Substitutions in a minibinder against 5-formyltetrahydrofolate cyclo-ligase

The target is 5-formyltetrahydrofolate cyclo-ligase from Clostridiaceae.

Target sequence: MYKKTIRKDMLKIRNAFSEQEITQKSAVMWEILMQTDVYQKADIIFTYVSAHKEAKTTPFFDKIWHDGKKIAVPIIEENRNMDFVYLNDIAELTESKWGIAEPKRENSTIILPTEKSLFVVPALAIDKKGNRIGYGRGYYDTYFSKVNCGFKMGFLFSAQQLEEIEILQNTDAVLDGIVTEKAVTILS

Starting minibinder: MKTIEFIYRLENGGFLRLRFNRETRRLTVRATKRTVDRDELARDIADALRLYDEEDVTIILDGDFRVR

This is the structural model for those sequences.
């Protein structure tokens, strides 16, 4: 109930941003993130494929590859669970039956994170302790319940930050840091 | 969470790294450029500490940069 209200409010706030604002904010977010030790030491960036009014990821994939890093993106399995697979070229993305752009399954390699992995995690809200509210489908929470390795960075606009998220069903993943257009915060 | 780090972008194209130790209440400041604007530094420090409502914080300038 509380999560549903927060999701609605945050979608309303985010949807009010123009495409130009989203593009500008997203560029700043990546600029700051790329200066962090966490990014510079990472071998593989596990990132969502941005859509709609989300903070943008895909325009920055070429820079990530030029930095010598690999990219992994989500796929949704038949059992509705999420896994990550390598992406070598933006052109490999096609729309899945779940409405998410993903690489073709026939040549997909599922990968697991290591200590040198950085997750760029979408969220509708994050509090100062790294608690997050996602889109309500539980993909990331389920994934992190099985695979808890790598550095997890929330990736959202500063207007979506909250002081505290009061209702925790305790199944939501806790993030290791927060990236906004104002700053990157590392929570250790 | 004993140490929290914040990274801000500066108008001069550099970056400001703030590292706050909650136990010692020390905030160390590093910068990628040789000069940091005083008003920018103060604003970023205030922003970083606002979420944590901390008092009696000691500010340590770490490195060979100057504050204008």
């Amino acid at each position: 109930m509380y999560k549903k209200t927060i999701r609605k409010d945050m979608l309303k706030i985010r949807n009010a941003f123009s495409e130009q604002e989203i593009t500008q904010k997203s560029a700043v977010m990546w600029e700051i993130l790329m200066q962090t030790d966490v990014y510079q030491k990472a071998d593989i960036i596990f990132t969502y494929v941005s859509a709609h009014k989300e903070a943008k990821t895909t325009p920055f994939f070429d820079k990530i590859w030029h930095d010598g890093k690999k990219i992994a993106v989500p796929i949704i399995e038949e059992n509705r669970n999420m896994d990550f697979v390598y992406l070598n070229d933006i052109a490999e993305l096609t729309e899945s039956k779940w409405g998410i752009a993903e690489p073709k399954r026939e040549n997909s390699t599922i990968i697991l994170p290591t200590e040198k992995s950085l997750f760029v995690v979408p969220a509708l809200a994050i509090d100062k302790k790294g608690n997050r509210i996602g889109y309500g489908r539980g993909y990331y929470d389920t994934y992190f319940s099985k695979v808890n390795c790598g550095f997890k960075m929330g990736f959202l606009f500063s207007a979506q930050q909250l002081e505290e998220i009061e209702i925790l069903q305790n199944t939501d993943a806790v993030l290791d840091g927060i990236v906004t257009e104002k700053a990157v915060t590392i929570l250790s | 969470m004993k140490t929290i780090e914040f990274i801000y972008r500066l108008e001069n194209g550099g970056f400001l790294r703030l590292r706050f130790n909650r136990e010692t209440r020390r905030l160390t400041v590093r910068a990628t450029k040789r000069t940091v604007d005083r008003d920018e530094l103060a604003r970023d420090i205030a922003d970083a500490l606002r979420l944590y409502d901390e008092e009696d914080v000691t500010i340590i300038l770490d490195g060979d940069f100057r504050v204008r």

All structures and binding outcomes here are computed predictions rather than measurements.

What does R9G/R17L do to the starting design? It is predicted to be severely damaging. Arg9, on the binder's first strand, originally lies against the target's helical Val28, Glu31 and Ile32 and forms a salt bridge with Glu31. Arg17, on the second strand, pairs with the target's Asp37. Neither replacement carries a charge, and glycine offers no side chain for packing. The candidate cannot be placed reliably on the target, and either substitution could be responsible.

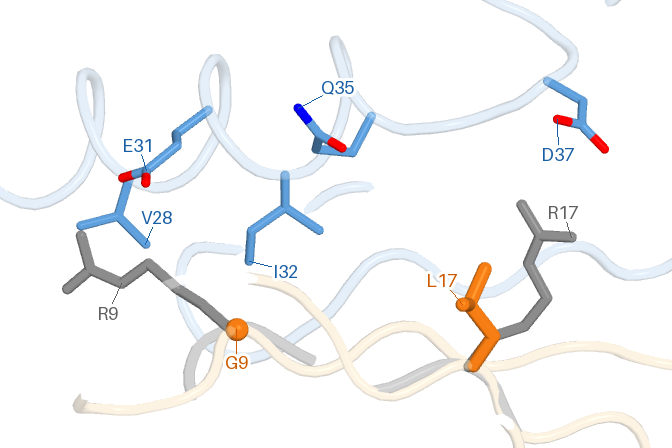
R9G/R17L laid onto the earlier pose, with old side chains gray, new ones orange and target Val28, Glu31, Ile32, Gln35 and Asp37 blue. Dashes in these pictures mark polar contacts in a single prediction; the text follows the consensus of the predictions, so the two can differ.

How does I7V/L51M compare with the starting design? It comes out ahead in the prediction and becomes the current lead. The smaller Val7 keeps the contact with target Ile32 and the backbone hydrogen bonding to Val184, while giving up packing against Thr36 and Val184. On the binder's helix, Met51 only grazes target Lys128, to which Leu51 made a backbone hydrogen bond. Binder Thr3, however, gains backbone pairing with target Ser188, so a longer strand pairing may explain the improvement.

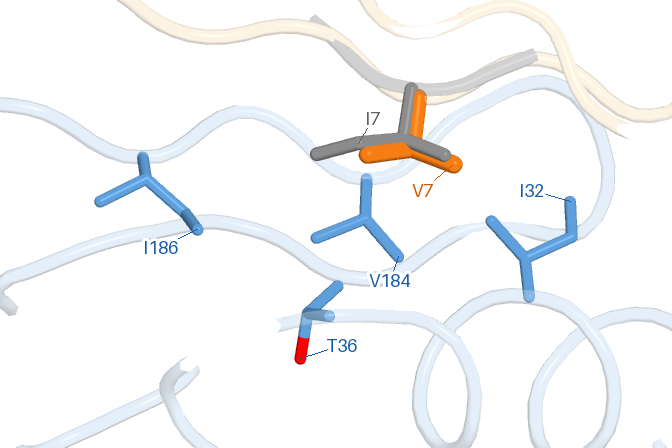
I7V with target Ile32, Thr36, Val184 and Ile186.

What happens when the current lead receives M51E/Y52W? It is predicted to bind far worse. Glu51 gains a salt bridge with the target's loop residue Lys128, but Trp52 makes no lasting contact. Tyr52 had hydrogen-bonded to the Lys128 backbone and rested against Lys128, Thr185 and Leu187. Tryptophan is bulkier and lacks the hydroxyl, and the new charge pair probably cannot make up for the lost tyrosine.

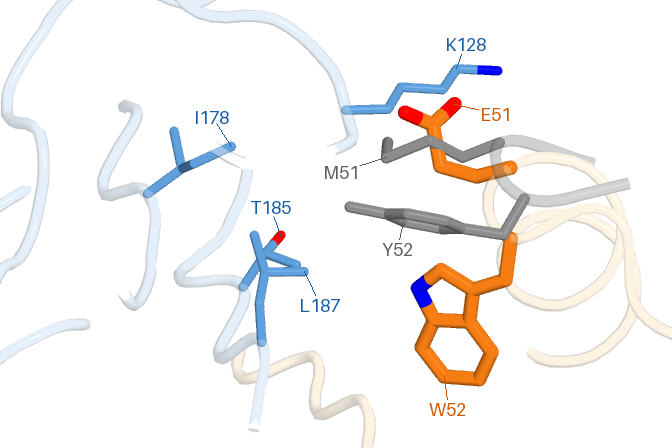
M51E/Y52W with target Lys128, Ile178, Thr185 and Leu187.

How does K2T/F15Q fare? It falls far behind in the prediction, with no dependable binding arrangement. Binder Lys2 only brushes target Ser188, whereas Phe15, on the second strand, covers the target's Glu31, Ile32 and Gln35. Trading that broad nonpolar ring for a flexible polar amide is the likelier cause, although the two substitutions are not tested separately.

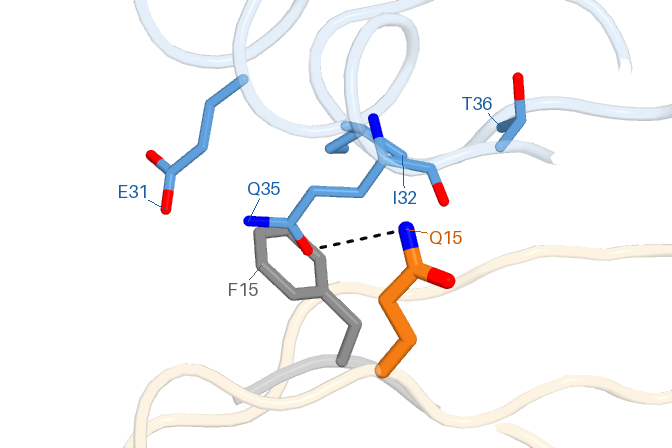
F15Q with target Glu31, Ile32, Gln35 and Thr36.

What is the effect of V7L/R9S/R17Y? The combination is predicted to be highly damaging, leaving the binder's position uncertain. Serine cannot reproduce Arg9's reach to target Glu31 and Ile32, and tyrosine cannot form Arg17's salt bridge with Asp37. Leucine also branches differently from valine and may fit less well beside target Ile32. These effects cannot be disentangled.

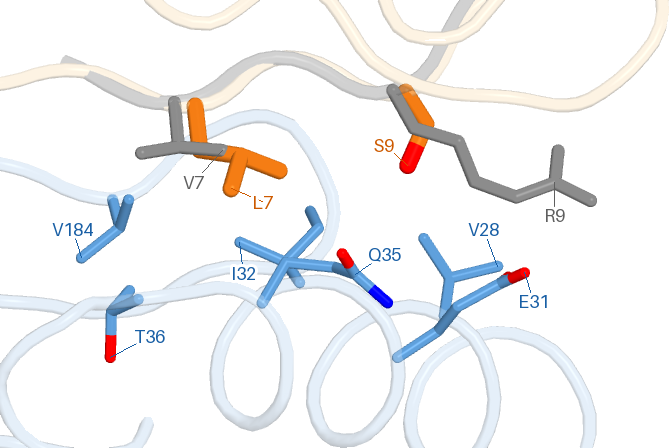
V7L/R9S with target Val28, Glu31, Ile32, Gln35, Thr36 and Val184.

Where does E5F/F15Y stand against the current lead? It is predicted to bind much worse. Phe5 keeps the backbone bonding to target Ile186 and adds packing there, while Tyr15 gains a hydrogen bond to Glu31 but loses Ile32. Elsewhere, binder Thr3 and Arg17 lose their links to target Ser188 and Asp37. The local gains seem to come at the cost of a shifted interface.

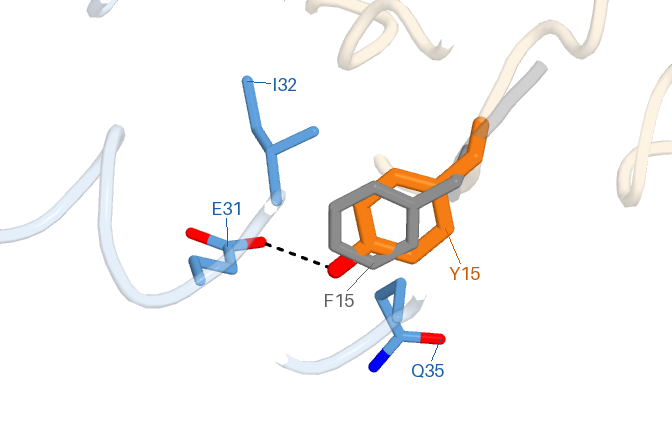
F15Y with target Glu31, Ile32 and Gln35.

What follows from E5Y/Y52E? The prediction puts it well behind, without a trustworthy complex. Binder Glu5 pairs with target Ile186 through its backbone, so a ring is not needed for that bond. At position 52, glutamate might attract target Lys128, but it cannot supply the aromatic surface that Tyr52 lays against Thr185 and Leu187, which plausibly contributes to the loss.

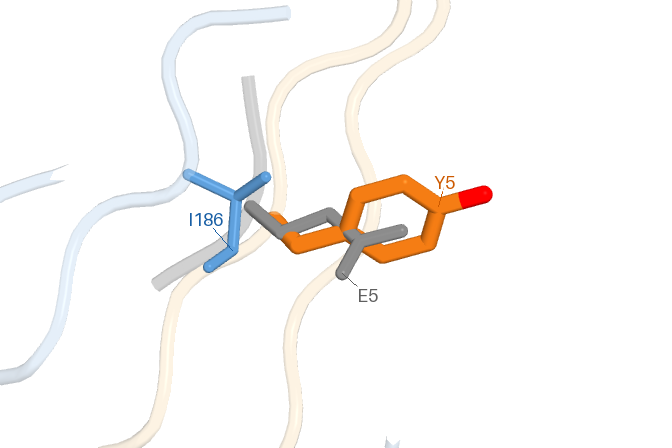
E5Y with target Ile186.

How does the binder respond to V7W/R9F? It is predicted to bind far worse, and no convincing arrangement emerges. Val7 sits beside target Ile32 while its backbone pairs with Val184, a setting that tryptophan may overcrowd. Phenylalanine could in principle cover Ile32 as Arg9 does, but it has no charge to offer Glu31.

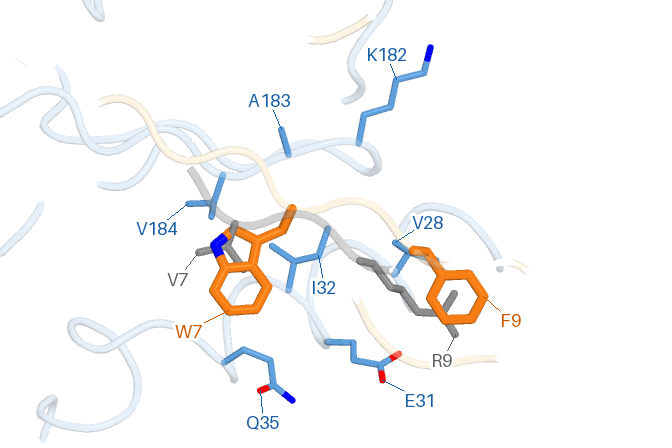
V7W/R9F with target Val28, Glu31, Ile32, Gln35, Lys182, Ala183 and Val184.

What about E5M/R17Q? This pair is predicted to be strongly damaging, and its placement is unreliable. Glutamine removes the charge that binder Arg17 directs at target Asp37. Methionine should still allow the backbone bonding that Glu5 makes with target Ile186, so the contacts do not show what part it plays.

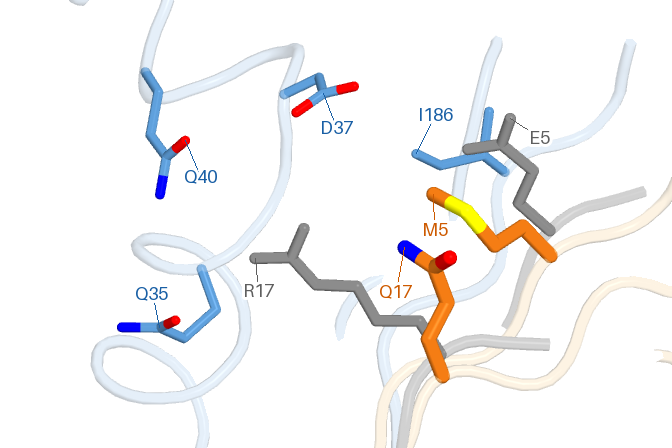
E5M/R17Q with target Gln35, Asp37, Gln40 and Ile186.

How does K2Y/I4M turn out? It comes out far behind in the prediction. Tyr2 loses Lys2's faint contact with target Ser188, and Met4 skims Ile186 and Leu187, where Ile4 also skimmed Thr185. Such small contact changes do not explain so large a drop.

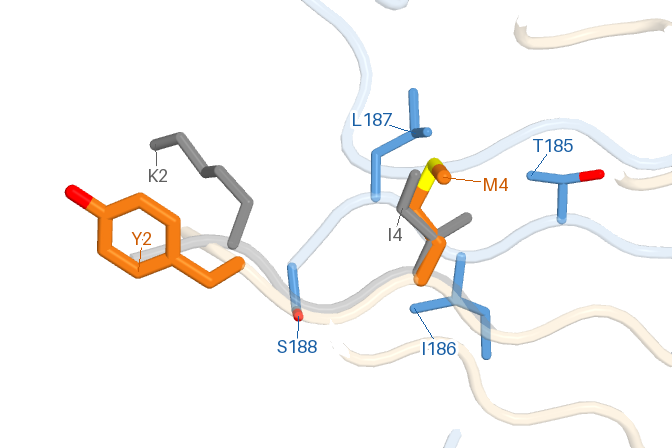
K2Y/I4M with target Thr185, Ile186, Leu187 and Ser188.

What does Y8K/R9W/F15I bring? It is predicted to be very damaging, with no settled position on the target. Lysine replaces the binder ring resting on target Ala183, tryptophan removes the salt bridge to Glu31, and isoleucine offers less surface than Phe15 to Glu31, Ile32 and Gln35. Any of these could contribute.

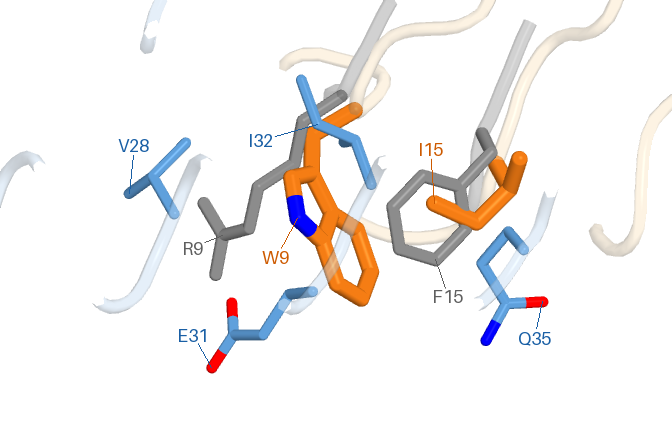
R9W/F15I with target Val28, Glu31, Ile32 and Gln35.

How does T3I/Y8L compare? It is predicted to be advantageous, and both substitutions pass into the current lead. Ile3 keeps Thr3's backbone bonding to target Ser188, and Leu8 lies against Ala183 as Tyr8 did. Binder Arg9 loses some packing against Glu31 but retains the salt bridge. The contacts reveal no clear source of the gain, though isoleucine is well suited to a strand.

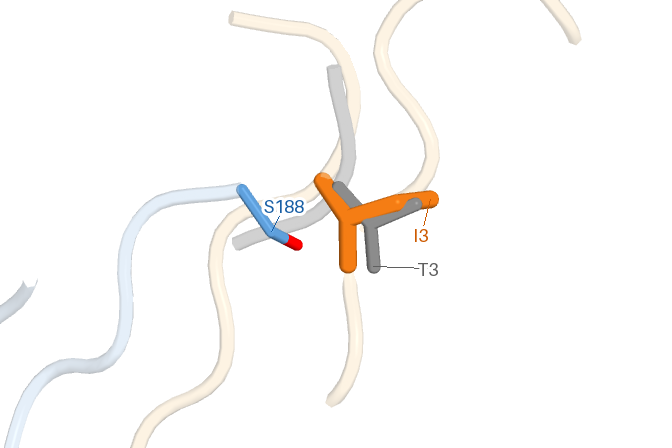
T3I with target Ser188.

What is the result of E5D/R9K? It is predicted to bind worse, so the current lead stands. Asp5 keeps the backbone bonding to target Ile186 but loses the packing that Glu5 makes there in the current lead. Lys9 preserves the Glu31 salt bridge and the Ile32 contact, and now lies against Glu31 instead of Val28. The retained charge may be why this loss is milder than in the other candidates that replace Arg9.

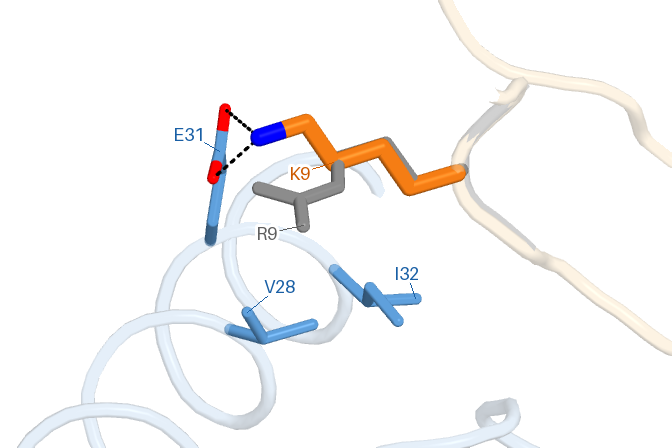
R9K with target Val28, Glu31 and Ile32.

What comes of L8Y/R17F/M51A? It is predicted to bind better and becomes the current lead. The restored Tyr8 still meets target Ala183, while Phe17 trades the Asp37 salt bridge for packing against Gln35. Ala51 only grazes target Lys128, losing a backbone hydrogen bond that Met51 makes in the preceding lead, and binder Val7 loses a contact it had regained with Thr36. The new ring may help, but no substitution can be credited alone. The Asp37 salt bridge is evidently dispensable here, so its loss may not explain the earlier setbacks.

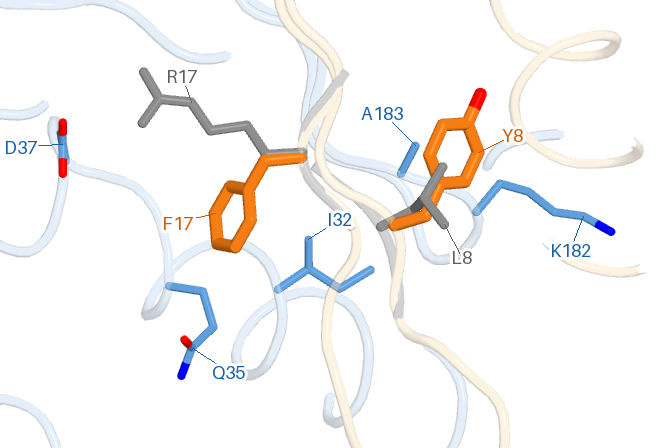
L8Y/R17F with target Ile32, Gln35, Asp37, Lys182 and Ala183.

How does F15R/D53L perform? It lands far behind in the prediction, with no credible placement. Arginine puts a charge where binder Phe15 covers target Ile32 and its neighbors. Leucine relieves the likely repulsion between the binder's loop residue Asp53 and target Glu163, but also removes a salt bridge with Lys128. Losing the ring, the salt bridge or both probably outweighs that relief.

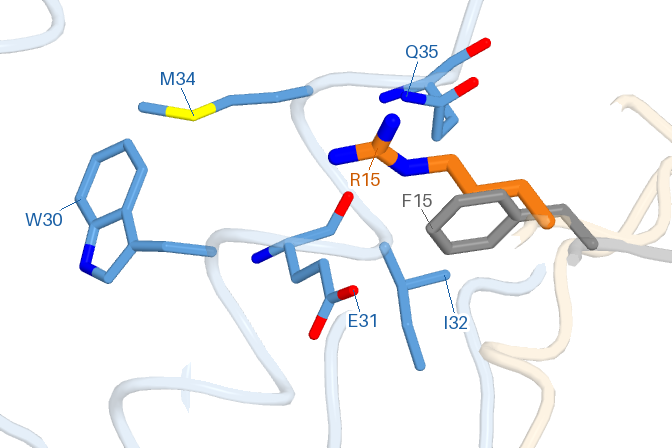
F15R laid onto the earlier pose, with target Trp30, Glu31, Ile32, Met34 and Gln35.

The best design overall is the L8Y/R17F/M51A candidate, which differs from the start by T3I/I7V/R17F/L51A. It is predicted to bind far better than the starting design, and its interface is modelled with confidence.

Final minibinder: MKIIEFVYRLENGGFLFLRFNRETRRLTVRATKRTVDRDELARDIADALRAYDEEDVTIILDGDFRVR

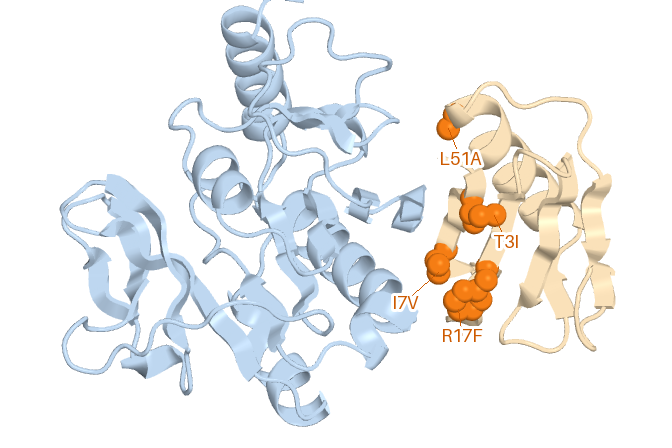
The final complex, with the target pale blue, the binder pale orange and side chains that differ from the start as orange spheres.

The predictions favor a binder whose first strand pairs with the target's Val184, Ile186 and Ser188, using the backbone of binder residues 7, 5, 3 and 2. Along this strand they favor isoleucine at 3, glutamate at 5 and a compact valine at 7, with Phe6 against target Thr185 and tyrosine or leucine at 8 against Ala183.

Against the target's helix, they favor a long, positively charged Arg9 reaching Glu31 and Ile32, and the nonpolar ring of Phe15 across Glu31, Ile32 and Gln35, with Phe17 also meeting Gln35. Near target Lys128, they favor Tyr52 for hydrogen bonding and packing and Asp53 for its charge, while alanine suffices at 51.

The predictions argue against uncharged residues at binder position 9, larger side chains at 5 or 7, and replacing Phe15 or Tyr52, even when a new hydrogen bond or salt bridge appears. Because every candidate combines substitutions, these preferences are inferred from patterns, and no single position's contribution is isolated.